# Editing a nanobody against a BSD domain-containing protein

The target is a BSD domain-containing protein from *Effrenium voratum*.

Target sequence: MGASPSAGTELPSLDAAGRARLRRIEPWTEIVRKVQRMGGSQEELGEEEVLRVFAAAEPGIQALAESPGEFMKNCPPAGPENSAAVLPSWAETLLEQQPGLKETRFRLVPAKLREEDFWDRYFAAVFHIIQLELQESAG

Starting nanobody, numbered sequentially along the chain: QVQLVESGGGLVQPGGRLRLSCAASGFTDSINSMQWYRQSPGTERELVAAISIKFGLTDYGDSVKGRFTISRDNAKTTVYLEMNSLKPEDTATYYCSALTPDDEYWGRGTQVTVSS

A model of the two together, with the target as the first chain:
């Protein structure tokens, strides 16, 4: 507990370390919160809940696209409903963060999948994993 | 009439530079991505560079990374390939392609020859 003695009346405040941790997992903070909102929750998750959910989901997410074969198996065809809210900058950042995803996309797009189909499949699978983790977190 | 027109090919010395252009016109569907491929006689066609129009994502073949840059104009109707530090191995016919949701289109190609 490295908390400074913050004001006693403002409970959900981020210190500099908390903000730095959230920045290190961008865009995953917004993605986790988006999946939460899609599940019907009206409360925004706090910093610690976002970090915990992402940490739990991250191994499954990384496994989705370790190779083209794994991607095709783990990320079946999906419609655009999940990817429609994906910012182009998110895709760029995720590719920089995950060499396996970057190589897998490179091998599949455009030869096997259109760019939009790739992201539709990927985010449908990602959102499902995060939904499962949010369900466990809420329980 | 859908058209992809390449230009900018030619003869250049090793270490030289060229800029290829591919102008797209006549498309009624949105273009998802545009690509440069190349092929030498007796070899398989290989991807050189690609750009996703909506996402702005760029991709490069391993043999050209750091030397070639794909870009597009603001109207997104023309893509360019800036080729620097050219090597004899870069000698090939360079083809532009464009993908729409349902179709693939190809240009006729432009020759690049790197020789002293």
């Amino acid at each position: 507990m490295g908390a400074s003695p913050s004001a006693g009346t403002e409970l959900p405040s981020l210190d500099a370390a908390g903000r730095a941790r959230l920045r290190r997992i961008e865009p995953w903070t917004e993605i986790v919160r988006k999946v939460q909102r899609m599940g019907g929750s009206q409360e925004e998750l706090g910093e610690e809940e976002v970090l915990r959910v992402f940490a739990a989901a991250e191994p499954g997410i990384q496994a989705l696209a370790e190779s083209p074969g794994e991607f095709m198996k783990n990320c079946p065809p999906a419609g655009p409903e999940n990817s429609a809210a994906v910012l182009p900058s998110w895709a760029e950042t995720l590719l920089e963060q995950q060499p396996g995803l970057k190589e897998t996309r490179f091998r599949l797009v455009p030869a096997k999948l259109r760019e939009e189909d790739f992201w539709d499949r990927y985010f449908a699978a990602v959102f499902h994993i995060i939904q499962l983790e949010l369900q466990e977190s809420a329980g | 009439q859908v058209q992809l027109v390449e230009s900018g090919g030619g003869l250049v010395q090793p270490g030289g530079r060229l800029r290829l252009s591919c102008a797209a016109s006549g498309f009624t569907d949105s273009i998802n991505s545009m690509q440069w491929y190349r092929q030498s006689p007796g070899t398989e066609r290989e991807l050189v560079a690609a750009i996703s129009i909506k996402f702005g994502l760029t991709d490069y073949g391993d043999s050209v990374k750091g030397r070639f840059t794909i870009s597009r104009d603001n109207a997104k109707t023309t893509v360019y390939l800036e080729m620097n530090s050219l090597k004899p191995e870069d000698t090939a016919t360079y083809y532009c392609s464009a993908l729409t949701p349902d179709d693939e289109y190809w240009g006729r190609g432009t020759q690049v020859t790197v020789s002293s």

All structures and binding changes described here are computed predictions, not experimental observations.

## Design 1: F55M, T100Q, P101W

The starting nanobody is the first parent. Its F55, in CDR2, nestles among target P88, A91, E115, E116 and W119. In CDR3, T100 makes a backbone hydrogen bond to target R114, which P101 only grazes.

The edited design is expected to be a much weaker binder, and it has no reliable placement on the target. Flexible methionine may be a poor substitute for a flat ring, but any of the three edits could be responsible.

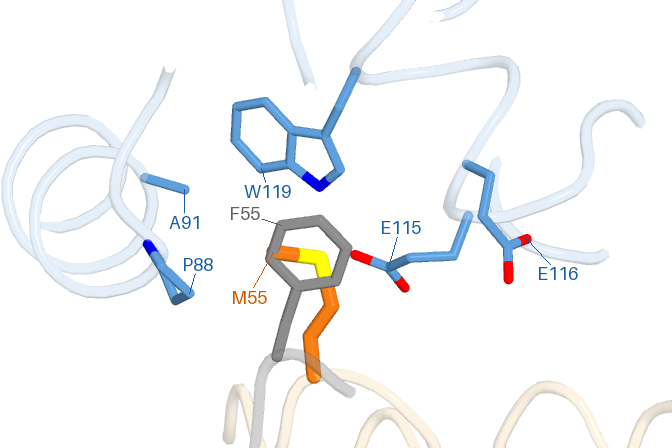
F55M beside target P88, A91, E115, E116 and W119, with the old side chain gray, the new one orange and the target's residues blue. These views use one predicted model apiece and draw its polar contacts as dashes; the text counts only contacts that most of the models share.

## Design 2: D59S, P101I, D103V

Binder D59, in CDR2, forms a salt bridge with target R105 and rests against F106. Binder P101 skims target R114, and D103 makes a backbone hydrogen bond to it.

Together these edits are computed to be strongly unfavorable, leaving the new contacts uncertain. Removing two negative charges near target arginines is a plausible cause.

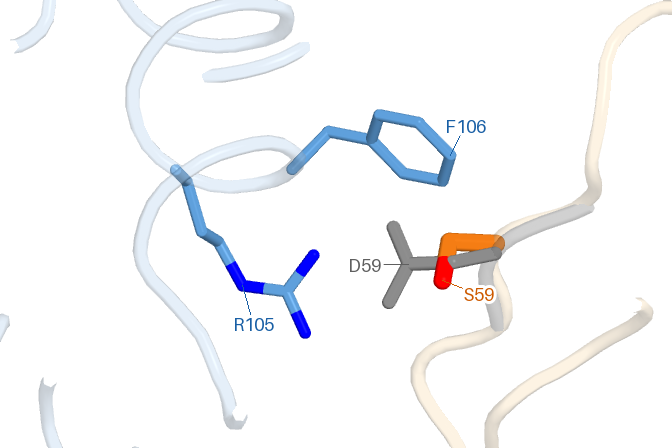
D59S overlaid on the parent's pose, with target R105 and F106.

## Design 3: F55L, D102E, E104Y

Leucine replaces the binder ring that lies against target P88 and W119. In CDR3, D102 and E104 have only marginal contact with target R114.

A much weaker binder is expected, with no convincing bound arrangement. Leucine keeps the hydrophobicity of F55 but not its shape, which could matter, although the CDR3 edits may contribute.

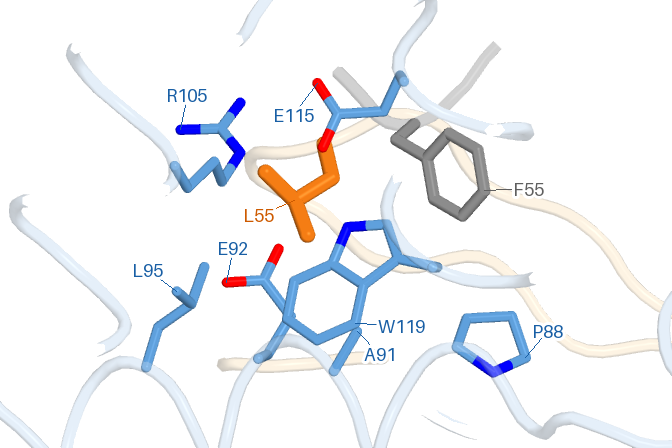
F55L among target residues including P88, A91, E115 and W119.

## Design 4: K54P, L57P, P101V

In CDR2, L57 lies against target E92, L95 and R105, while K54 brushes target P88 and E116. Binder P101 sits at the edge of target R114.

The combination is computed to be highly unfavorable, and its position on the target is unresolved. Proline restricts the backbone and lacks an amide hydrogen, so two of them may distort CDR2.

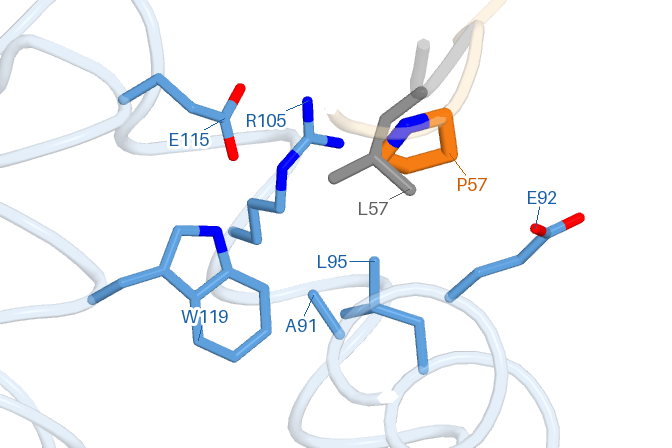
L57P overlaid on the parent's pose, near target E92, L95, R105 and W119.

## Design 5: S52A

Binder S52, in CDR2, sits against target E115. Alanine removes only its hydroxyl group.

This design is expected to be a far weaker binder and cannot be placed with confidence. The hydroxyl may suit the neighboring carboxylate or support the loop's shape, though the parent's simple contact does not explain so large a loss.

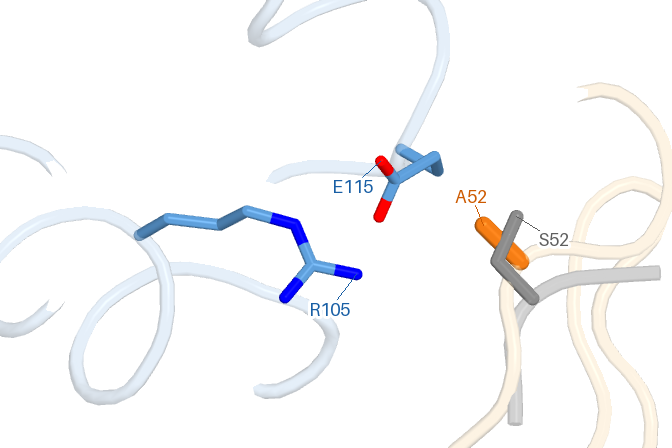
S52A beside target R105 and E115.

## Design 6: D59T, L99V, P101A

Binder D59 pairs with target R105 and touches F106. In CDR3, L99 leans on target P110 and R114, while P101 hardly reaches R114.

These edits are computed to be very unfavorable, and no dependable complex emerges. Threonine cannot form the salt bridge, and valine has less reach than leucine. Either could be costly.

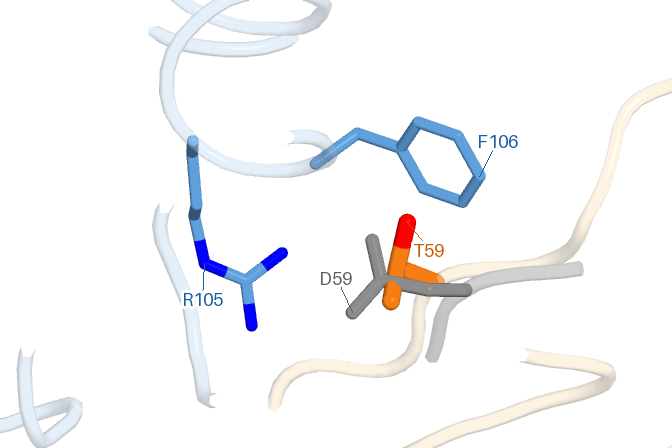
D59T beside target R105 and F106.

## Design 7: N32K

Binder N32, in CDR1, hydrogen-bonds to target E116. Lysine is longer and positively charged.

The result is expected to be a much weaker binder, with uncertain contacts. Lysine could in principle pair with E116, but it may be too long for the site or be repelled by nearby target R114.

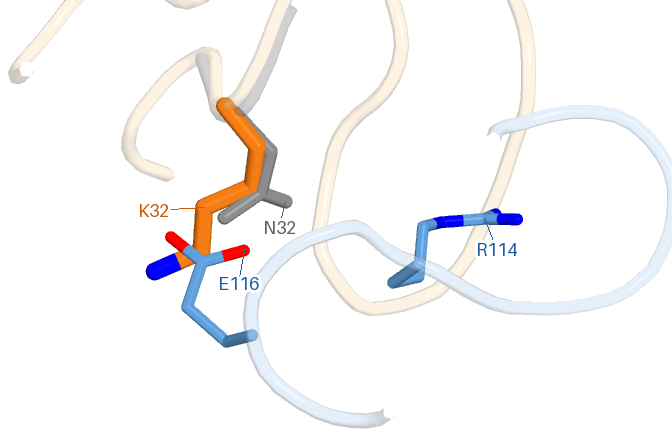
N32K overlaid on the parent's pose, with target R114 and E116.

## Design 8: F55I, L57I, D59N

All three edits fall in CDR2. F55 covers the target patch around P88 and W119, L57 meets target E92, L95 and R105, and D59 pairs with R105.

The set is computed to be strongly unfavorable and yields no trustworthy pose. The lost ring, the altered branching and the neutralized charge are all possible causes that this design cannot separate.

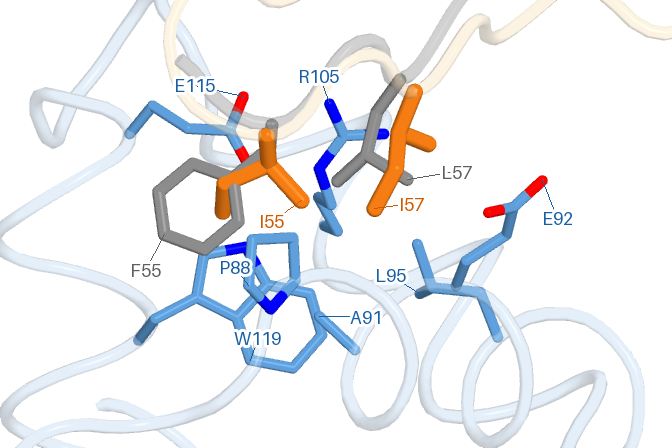
L57I and F55I with target residues including P88, E92, L95, R105 and W119.

## Design 9: N32D, L99F, T100A

Binder N32 hydrogen-bonds to target E116. Binder L99 contacts target P110 and R114, and T100 makes a backbone hydrogen bond to R114.

This design is expected to be a much stronger binder and becomes the parent. D32 lies against target R114 and E115 and hydrogen-bonds to the backbone of E115 and E116, despite the like charge on E116. F99 and A100 keep their predecessors' partners. Elsewhere, binder K54 gains a salt bridge with E116, and binder D103 loses its backbone bond to R114.

A carboxylate accepts hydrogen bonds well from backbone amides, and phenylalanine offers a broad face to proline and arginine. Either effect could underlie the gain.

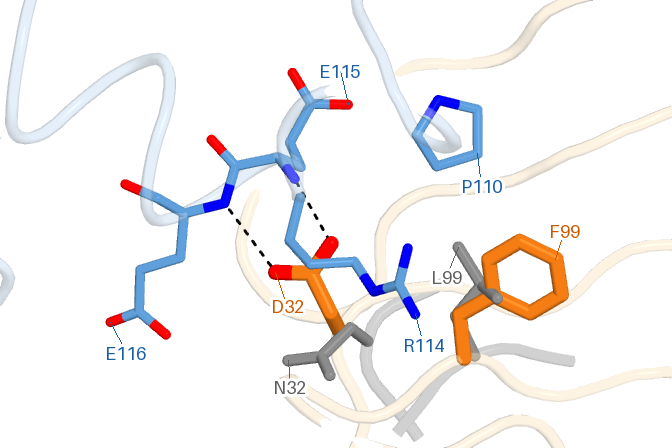
N32D and L99F with target P110, R114, E115 and E116.

## Design 10: F55M

In the new parent, F55 touches target V86, P88, A91, E115, E116 and W119. Methionine now replaces it as the sole edit.

The edit is computed to be highly unfavorable, with no well-defined binding position. Hydrophobicity alone seems insufficient here, and the patch probably prefers a rigid aromatic ring.

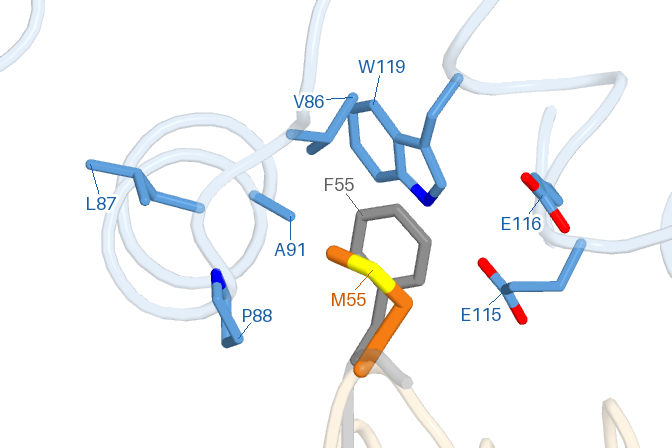
F55M among target residues including V86, P88, A91 and W119.

## Design 11: F55D

A short, acidic side chain replaces the same binder ring, whose neighbors include target W119, E115 and E116.

A far weaker binder is expected, and its contacts cannot be assigned reliably. Aspartate probably leaves nonpolar surface uncovered while bringing negative charge toward two glutamates.

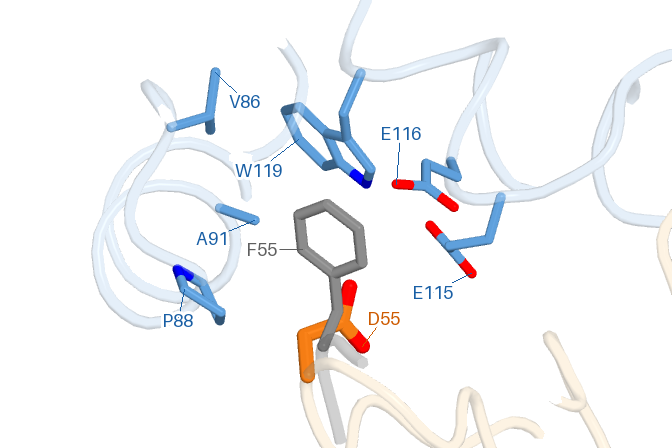
F55D overlaid on the parent's pose, near target P88, E115, E116 and W119.

## Design 12: D32L, S33T, F55R

Binder D32 bonds to the backbone of target E115 and E116. Its neighbor S33 grazes target P110, and binder F55 occupies the patch by target W119.

The three edits are computed to be very unfavorable, with no settled pose. Leucine cannot make the side-chain hydrogen bonds of D32, and arginine may fit the ring's site poorly despite the nearby glutamates.

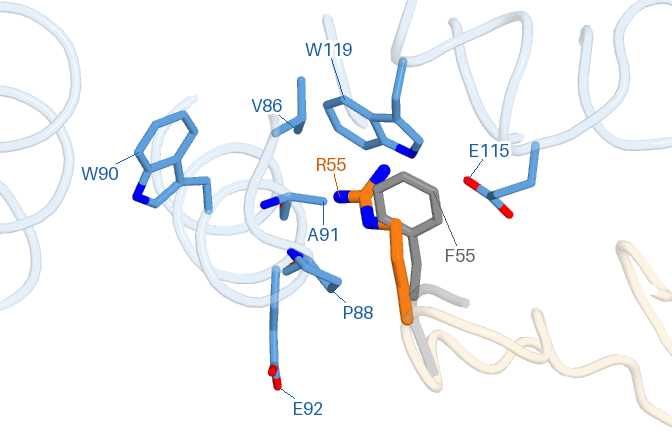
F55R overlaid on the parent's pose, near target P88, E92, E115 and W119.

## Design 13: A100T

Binder A100 makes a backbone hydrogen bond to target R114. This edit restores the starting threonine.

The design is expected to be a stronger binder and becomes the parent. T100 makes the same bond, so the contacts do not explain the gain, though a branched side chain might steady CDR3. Only N32D and L99F now differ from the start, which places the predicted benefit of design 9 in one or both of them.

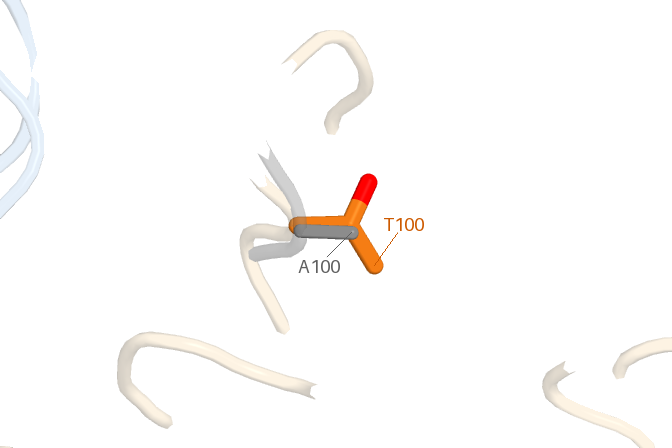
A100T, with no target residue close enough to be drawn.

## Design 14: D32S, Q35V, F55Y

Binder D32 bonds to the target backbone while lying near the negative charge of E116. In CDR1, Q35 only brushes target P110. Binder F55 sits in its patch by target P88 and W119.

This combination is computed to be favorable, and all three edits pass into the parent. S32 touches target R114 and hydrogen-bonds to E116. V35 remains peripheral, and Y55 keeps the ring's contacts except target V86. Binder S33 now rests on target P110, framework L47 meets target F106, and binder S52 hydrogen-bonds to target E115. The salt bridges from binder K54 to E116 and from binder E104 to R114 are lost.

Serine may relieve charge repulsion while tyrosine preserves aromatic packing, but no single edit can be credited.

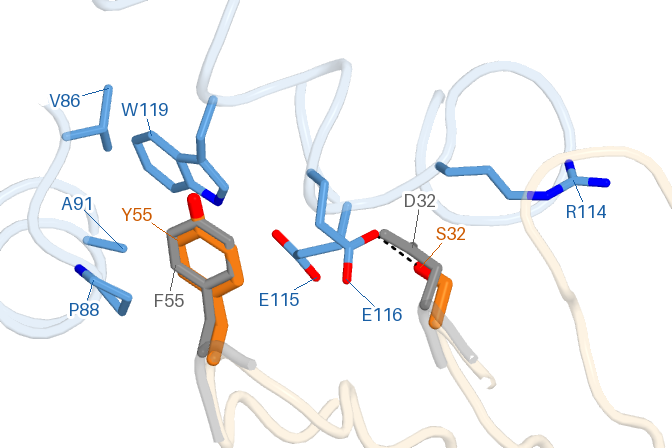
F55Y and D32S with target residues including P88, R114, E115, E116 and W119.

## Design 15: D103S

In this parent, binder D103 has only slight contact with target R114.

The edit is computed to be roughly neutral and is not carried forward. S103 gains a backbone hydrogen bond to R114, but that bond may add little or be offset by the loss of a negative charge near the arginine.

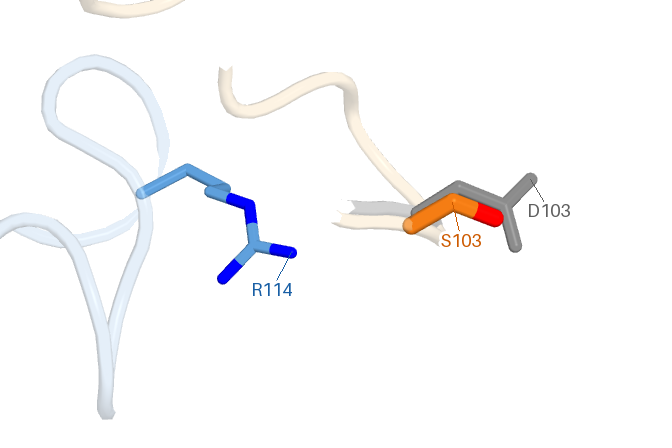
D103S beside target R114.

## Design 16: S52R

Binder S52 touches target E115 and hydrogen-bonds to it. Arginine adds length and positive charge.

This design is expected to be a much weaker binder. R52 forms a salt bridge with E115 and a hydrogen bond to the backbone of target V109, but it also approaches the positive target R105. Binder L57 loses contact with target L95 and R105, as does binder S32 with target R114. Repulsion and disturbed packing probably outweigh the new bonds.

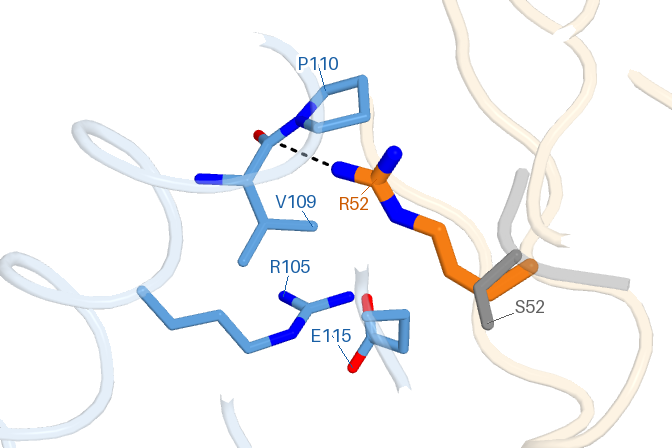
S52R with target R105, V109, P110 and E115.

## Design 17: S52D

Aspartate puts a carboxylate where the binder's serine hydrogen-bonds to target E115.

The edit is computed to be strongly unfavorable, and no credible bound structure results. Repulsion from E115 is a likely cause. Alongside the alanine and arginine results, this suggests that the position needs a small, neutral, polar side chain.

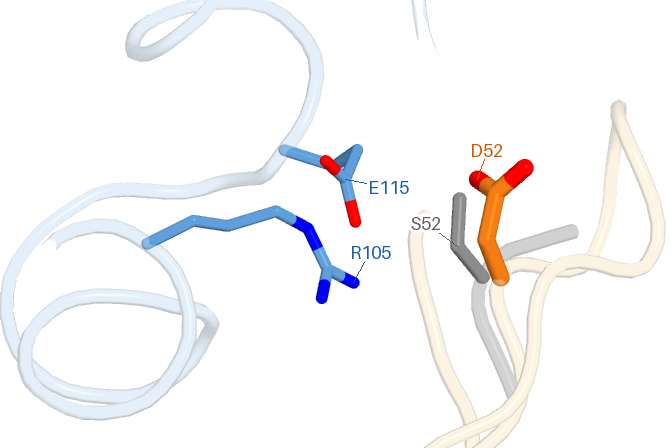
S52D overlaid on the parent's pose, with target R105 and E115.

## The final design

Design 14 is the best overall. It carries N32S, Q35V, F55Y and L99F, has a confidently predicted interface, and is expected to be a much stronger binder than the start.

Final sequence: QVQLVESGGGLVQPGGRLRLSCAASGFTDSISSMVWYRQSPGTERELVAAISIKYGLTDYGDSVKGRFTISRDNAKTTVYLEMNSLKPEDTATYYCSAFTPDDEYWGRGTQVTVSS

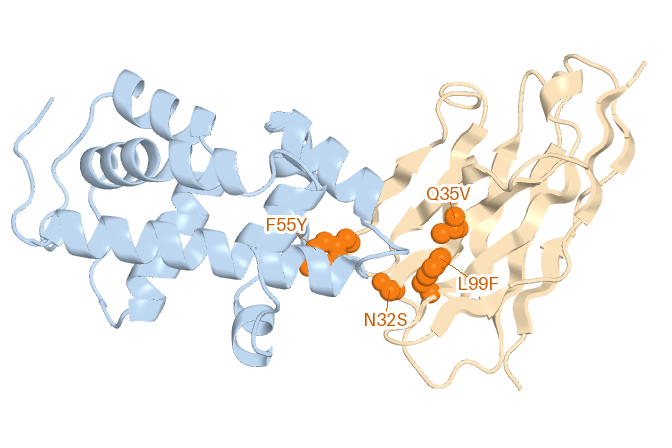
The whole final complex, with the target pale blue, the binder pale orange and the side chains that differ from the start as orange spheres.

## What this target wants from a binder

CDR2 carries much of the modelled interface. The predictions favor an aromatic ring, phenylalanine or tyrosine, at binder position 55 against target P88, A91 and W119, and serine at 52 beside target E115. They also support keeping binder L57 against target L95 and binder D59 paired with target R105, although those positions change only alongside others.

Around target P110 to E116, the predictions favor a short hydrogen-bonding side chain, such as serine or aspartate, at binder position 32, combined with phenylalanine at 99. Threonine is preferred to alanine at 100, while 103 accepts either aspartate or serine.

The edits to avoid are nonaromatic replacements at 55, lysine at 32, and added bulk, added charge or loss of the hydroxyl at 52. Prolines in CDR2 are also suspect. Because the target's glutamates lie close to its arginines, a charge that attracts one residue can repel the next, and the predictions tend to favor a close fit over an extra salt bridge.